Mutations in a nanobody designed against a DUF2642 protein

The target is a DUF2642 domain-containing protein from Paenibacillaceae.

Target sequence: MNFSQALAAFIGRKIEAFLTNQFVQGTLLGVGDGFFTVQVPNPSYTSPTIQVTVFIQNVEFVRILAA

Starting nanobody, numbered sequentially along the chain: EVQLVESGGGLVQPGGSLRLSCAASGRIFNLIYMAWYRQAPGKGRELVAGISSSGSTNYADSVKGRFTISRDNAKNTLYLQMNSLRPEDTAVYYCVALVIYRGPDPKIPVELRLYWGQGTLVTVSS

All structures and binding outcomes here are computed predictions, not measurements.

Tryptophan in place of binder Glu111, valine in place of Leu112 and lysine in place of Arg113 are predicted to render the binder far less sticky than its parent, the starting design. The original CDR3 residues pack against target Ala6, Leu7, Phe61 and Ile64 and form a salt bridge with Arg63. The mutant cannot be placed reliably, so its contacts are unknown.

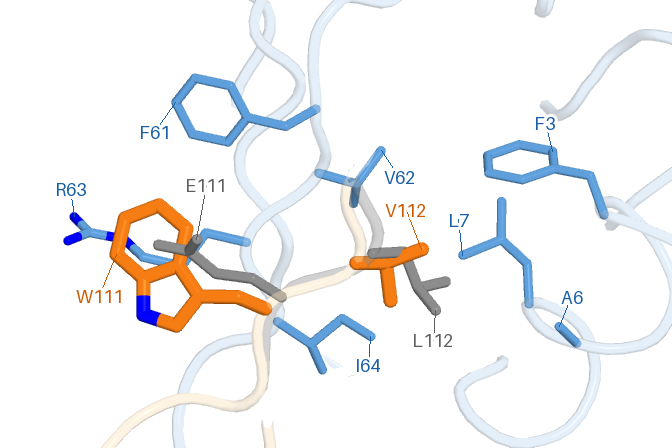
The Val112 and Trp111 mutations near target Leu7, Phe61 and Arg63, with old side chains gray, new ones orange and target residues blue. Here and below, any dashes link polar atoms that lie close in one sampled model; the discussion ignores those that don't recur across predictions.

Tyrosine in place of Glu111 is expected to lower affinity sharply. The ring still lies against target Phe61 and Arg63 but cannot form the salt bridge, suggesting that the negative charge matters.

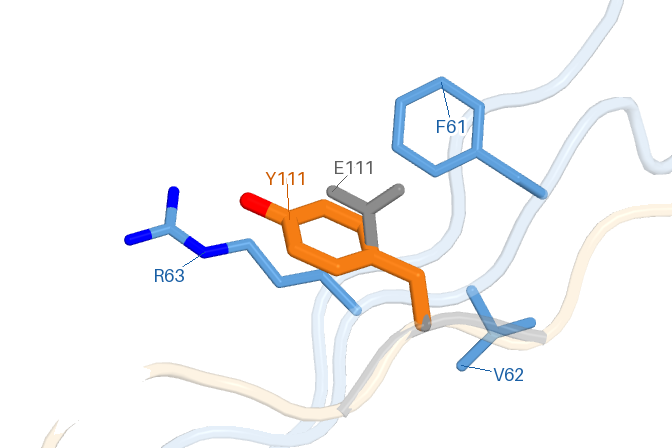
The Tyr111 mutation beside target Phe61 and Arg63.

With leucine in place of Tyr33, the binder is a weaker predicted hit than the parent. Either CDR1 side chain touches target Met1 and Asn2. The cost may arise elsewhere: binder Leu112 loses target Ala6 and Ile64, although binder Pro109 gains target Leu65.

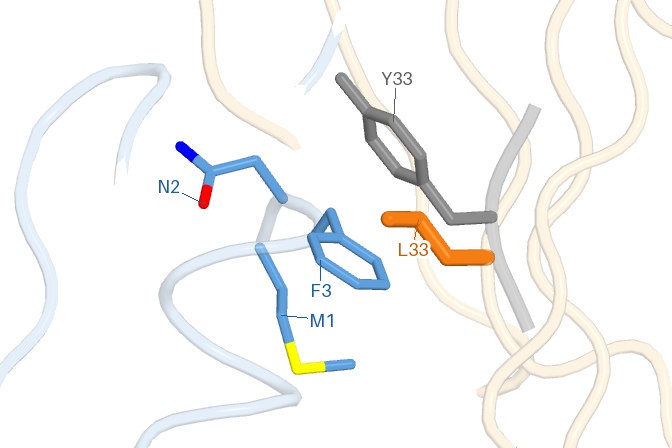
The Leu33 mutation beside target Met1 and Asn2.

Given glutamate in place of Pro109, the binder is predicted to bind more tightly. Proline rests against target Arg63, whereas glutamate forms a salt bridge with target Arg13 and a backbone hydrogen bond with Ile64, plausibly using the amide hydrogen that proline lacks. Binder Lys107 and Ile108 also engage target Ala66 and Arg63, respectively, while binder Leu112 loses target Ala6 and Ile64. This mutant becomes the parent.

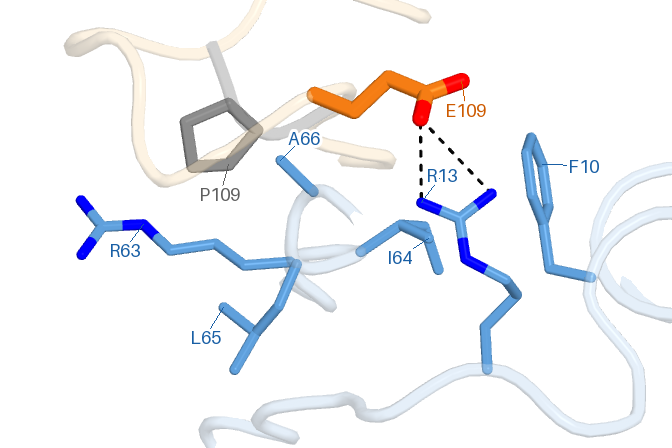
The Glu109 mutation near target Arg13, Arg63 and Ile64.

Leucine in place of Ile28, valine in place of Ile108 and histidine in place of Arg113 together seem to help modelled binding. Their own contacts are unchanged: nothing steady, target Arg63 and target Phe61, respectively. Binder Arg45 gains a backbone hydrogen bond to target Gln57, Leu112 regains target Ala6, and Ser52 loses its hold on target Met1. No single mutation can be credited, and all three are carried forward.

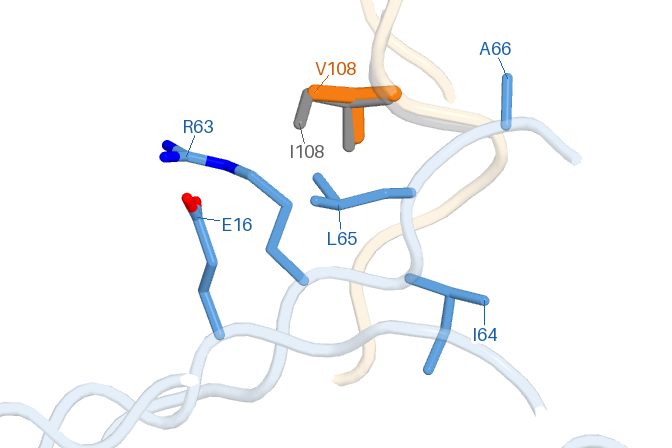
The Val108 mutation near target Arg63 and Leu65.

Phenylalanine in place of Leu98 is expected to raise affinity. Leucine touches only target Phe3, while the larger ring also reaches Asn2 and Ala6, probably covering this largely nonpolar patch better. Binder Trp116 adds a hydrogen bond to the backbone of target Val59. This mutant becomes the parent.

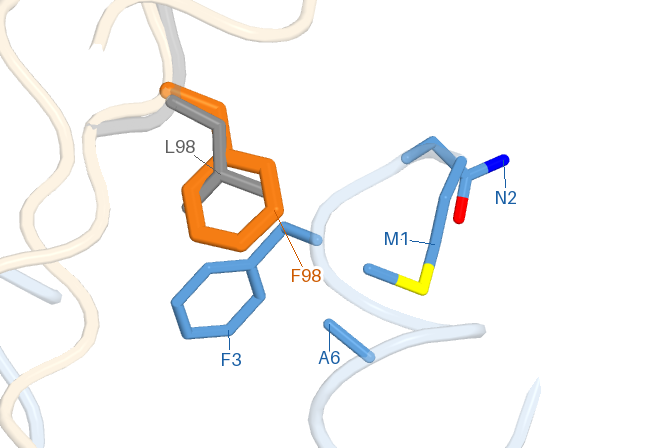
The Phe98 mutation beside target Asn2, Phe3 and Ala6.

With asparagine in place of Tyr33, arginine in place of His113 and tyrosine in place of Leu114, the binder is a much weaker predicted hit. Asn33 trades packing for a hydrogen bond to the target Met1 backbone, and Arg113 keeps target Phe61. Tyr114, perhaps too bulky, retains target Phe3 but loses Val59 and the backbone bond to Glu60. Framework contacts with target Gln57 also disappear.

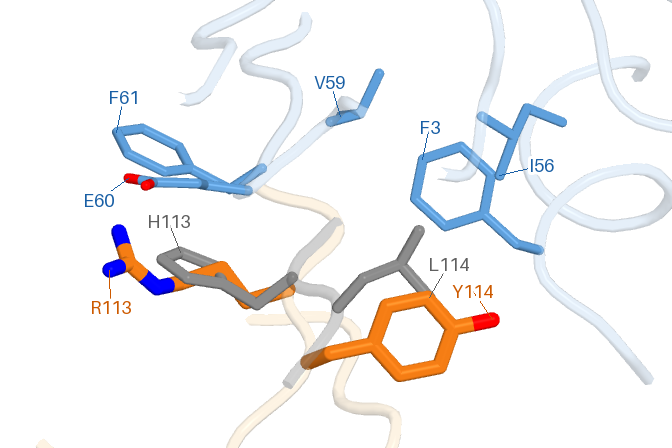
The Tyr114 and Arg113 mutations near target Phe3, Val59 and Phe61.

With serine in place of Lys107, the mutant is predicted to bind about as tightly as the parent, which is retained. The hydrogen bond to target Ala66 runs between backbones and survives the exchange.

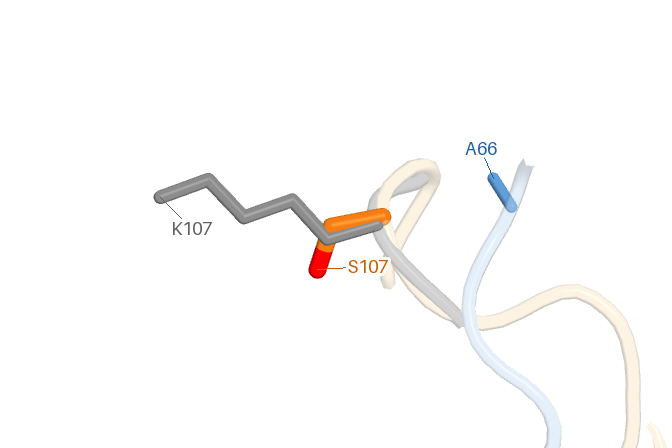
The Ser107 mutation beside target Ala66.

Serine in place of Phe29, isoleucine in place of Val108 and leucine in place of Glu109 seem to hurt modelled binding badly. No dependable pose emerges. Leucine cannot pair with the charge of target Arg13, and Phe29, though without steady target contact, might support its own loop. Neither explanation is tested alone.

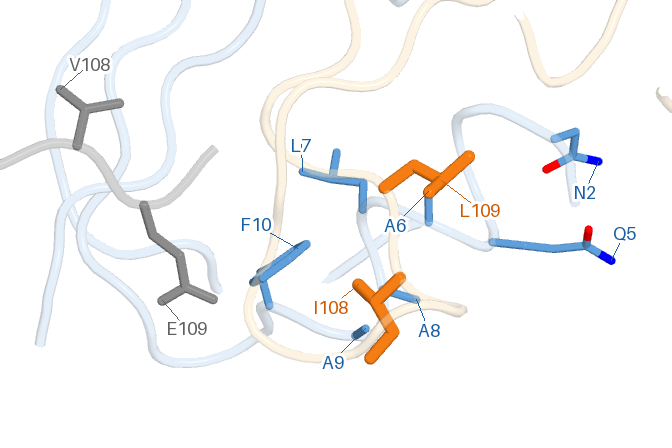
The Ile108 and Leu109 mutations, overlaid on the parent's pose, with target Ala6, Leu7 and Phe10.

Glycine in place of Ser52, aspartate in place of Glu111 and proline in place of Leu112 are expected to lower affinity greatly. The mutant's placement is uncertain. Proline could disrupt backbone pairing with target Val62, and the shorter aspartate might reach target Arg63 less easily.

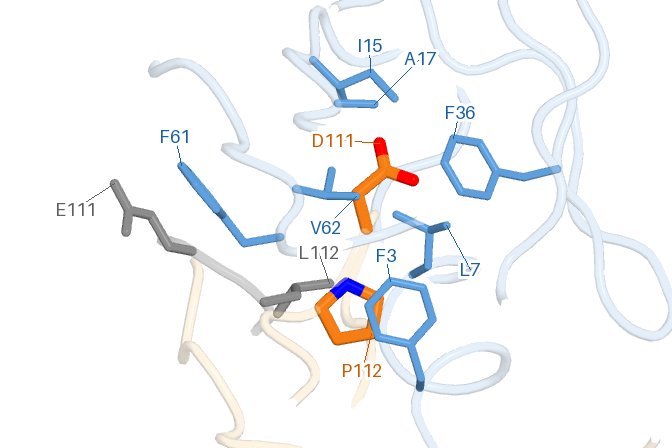
The Pro112 and Asp111 mutations, overlaid on the parent's pose, with target Phe3, Phe61 and Val62.

Alanine in place of Ser52 leaves the modelled binder about as sticky as before, and the parent stays. Both residues only graze target Met1, so the hydroxyl appears dispensable here.

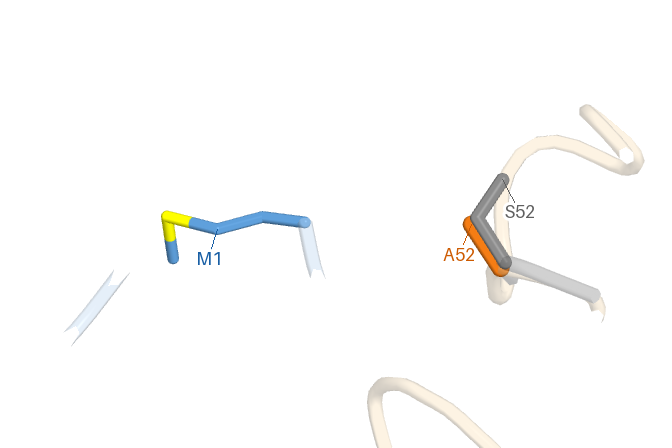
The Ala52 mutation beside target Met1.

Phenylalanine in place of Ile32, methionine in place of Pro106 and isoleucine in place of Leu114 are expected to reduce affinity steeply. Positions 32 and 106 have little target contact before or after, and Ile114 keeps leucine's partners. However, the pose shifts, with binder Phe98 losing target Asn2 and Ala6 and binder Leu112 also losing Ala6. The contacts do not reveal which mutation is responsible.

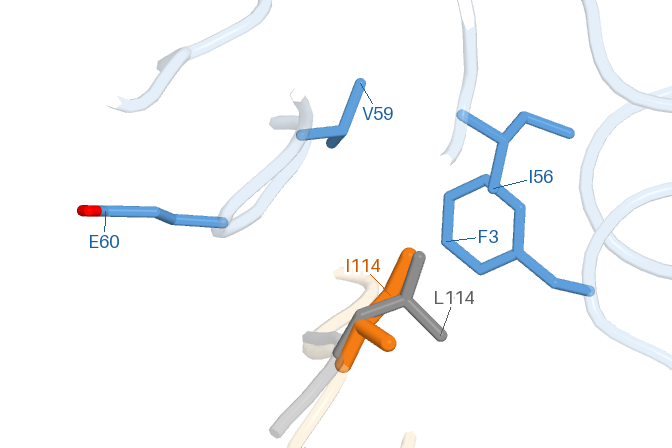
The Ile114 mutation near target Phe3, Val59 and Glu60.

With asparagine in place of Glu111, phenylalanine in place of Leu112 and methionine in place of His113, the binder is a far weaker predicted hit. Phe112 packs more widely, reaching target Phe10, Val62 and Ile64, and Met113 keeps target Phe61. Yet Asn111 gives up the salt bridge to target Arg63, and binder Tyr33 and Arg45 lose target Met1 and Gln57, respectively. The added packing apparently cannot compensate.

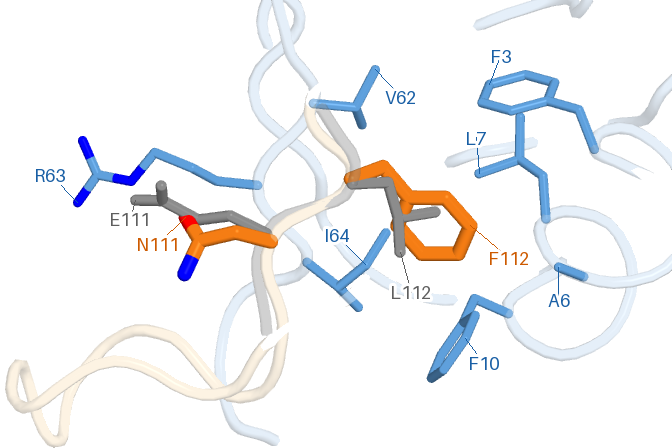
The Phe112 and Asn111 mutations near target Leu7, Phe10 and Arg63.

Given valine in place of Phe98, the binder is predicted to bind less tightly. Like the original leucine, valine reaches only target Phe3, and the hydrogen bond from binder Trp116 to target Val59 is lost. Both comparisons suggest that the ring's reach is useful.

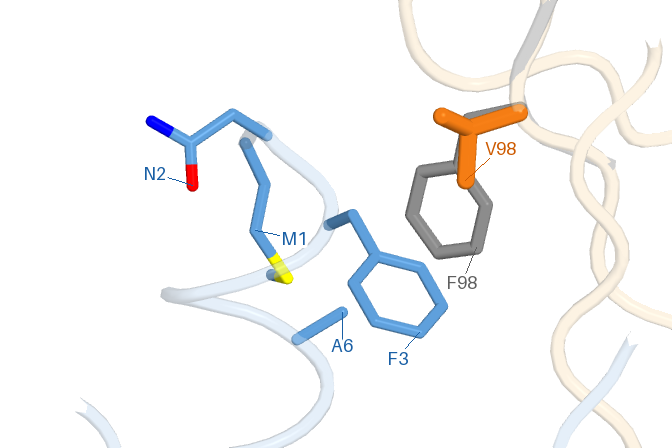
The Val98 mutation near target Asn2, Phe3 and Ala6.

Isoleucine in place of Leu112 seems to hurt computed binding. The backbone bond with target Val62 remains, but packing against target Phe3, Ala6 and Leu7 is lost, and binder Phe98 and Trp116 also shed contacts. Branching next to the backbone may fit this helix face poorly.

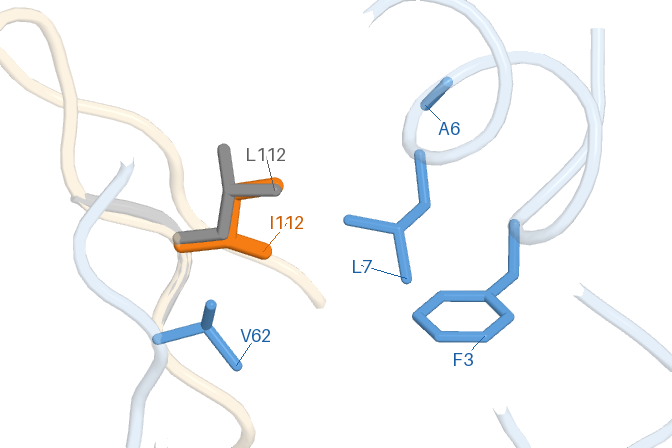
The Ile112 mutation near target Phe3, Ala6 and Leu7.

Tryptophan in place of Val110 renders the modelled binder neither noticeably more nor less sticky, and is not kept. Both residues lie against target Phe10 and Ile64 and pair with the Ile64 backbone, so the extra bulk appears merely tolerated.

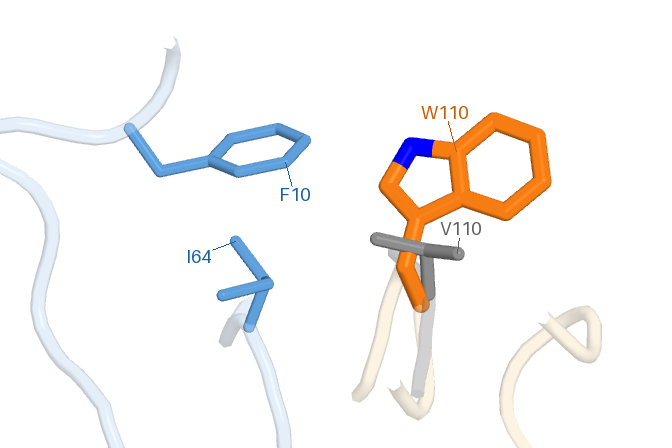
The Trp110 mutation beside target Phe10 and Ile64.

Aspartate in place of Lys107 is expected to leave affinity essentially intact, and the parent stays. The backbone bond to target Ala66 persists despite the reversed charge, again suggesting that this side chain matters little.

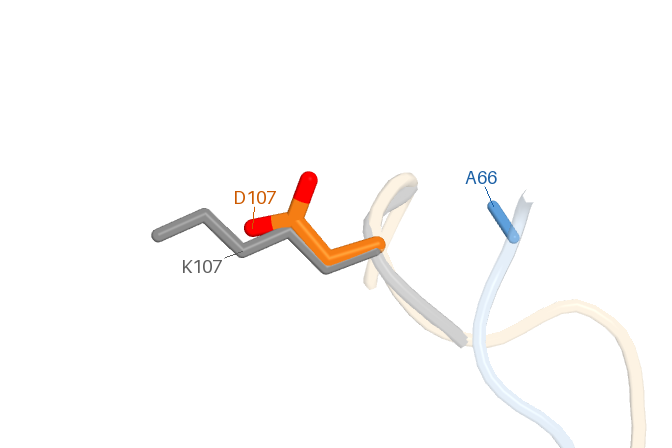
The Asp107 mutation beside target Ala66.

With alanine in place of Pro106, the binder is a predicted hit comparable to the parent, which is retained. Either residue only brushes target Ala66, and binder Leu112 loses target Ala6 without evident cost.

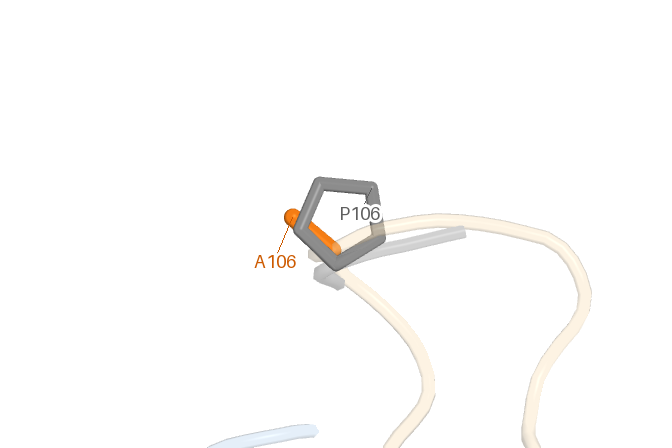
The Ala106 mutation, with no target residue near enough to draw.

The best design carries Leu28, Phe98, Val108, Glu109 and His113, and is predicted to bind far better than the starting nanobody.

Final sequence: EVQLVESGGGLVQPGGSLRLSCAASGRLFNLIYMAWYRQAPGKGRELVAGISSSGSTNYADSVKGRFTISRDNAKNTLYLQMNSLRPEDTAVYYCVAFVIYRGPDPKVEVELHLYWGQGTLVTVSS

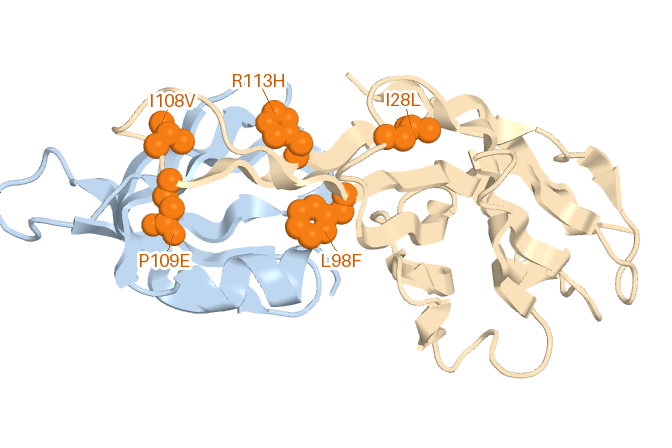
The final complex, with the target pale blue, the binder pale orange and side chains that differ from the start as orange spheres.

The predictions favor a CDR3 that pairs its backbone with the target's, through binder positions 107, 109, 110, 112 and 114 along target Ala66, Ile64, Val62 and Glu60. They favor glutamates at binder 109 and 111, facing target Arg13 and Arg63, and an aromatic ring at 98 with leucine at 112 against the target's first helix. Tyrosine is preferred to leucine at binder 33. Binder Leu114 covers target Phe3 and Val59, and framework Arg45 and Trp116 hold target Gln57, although none of these three is tested alone.

Binder positions 52, 106, 107 and 110 tolerate the single replacements tried. The models argue against neutralizing either glutamate, shrinking Phe98, or assuming that another hydrophobic residue, even an isomer, can stand in for Leu112.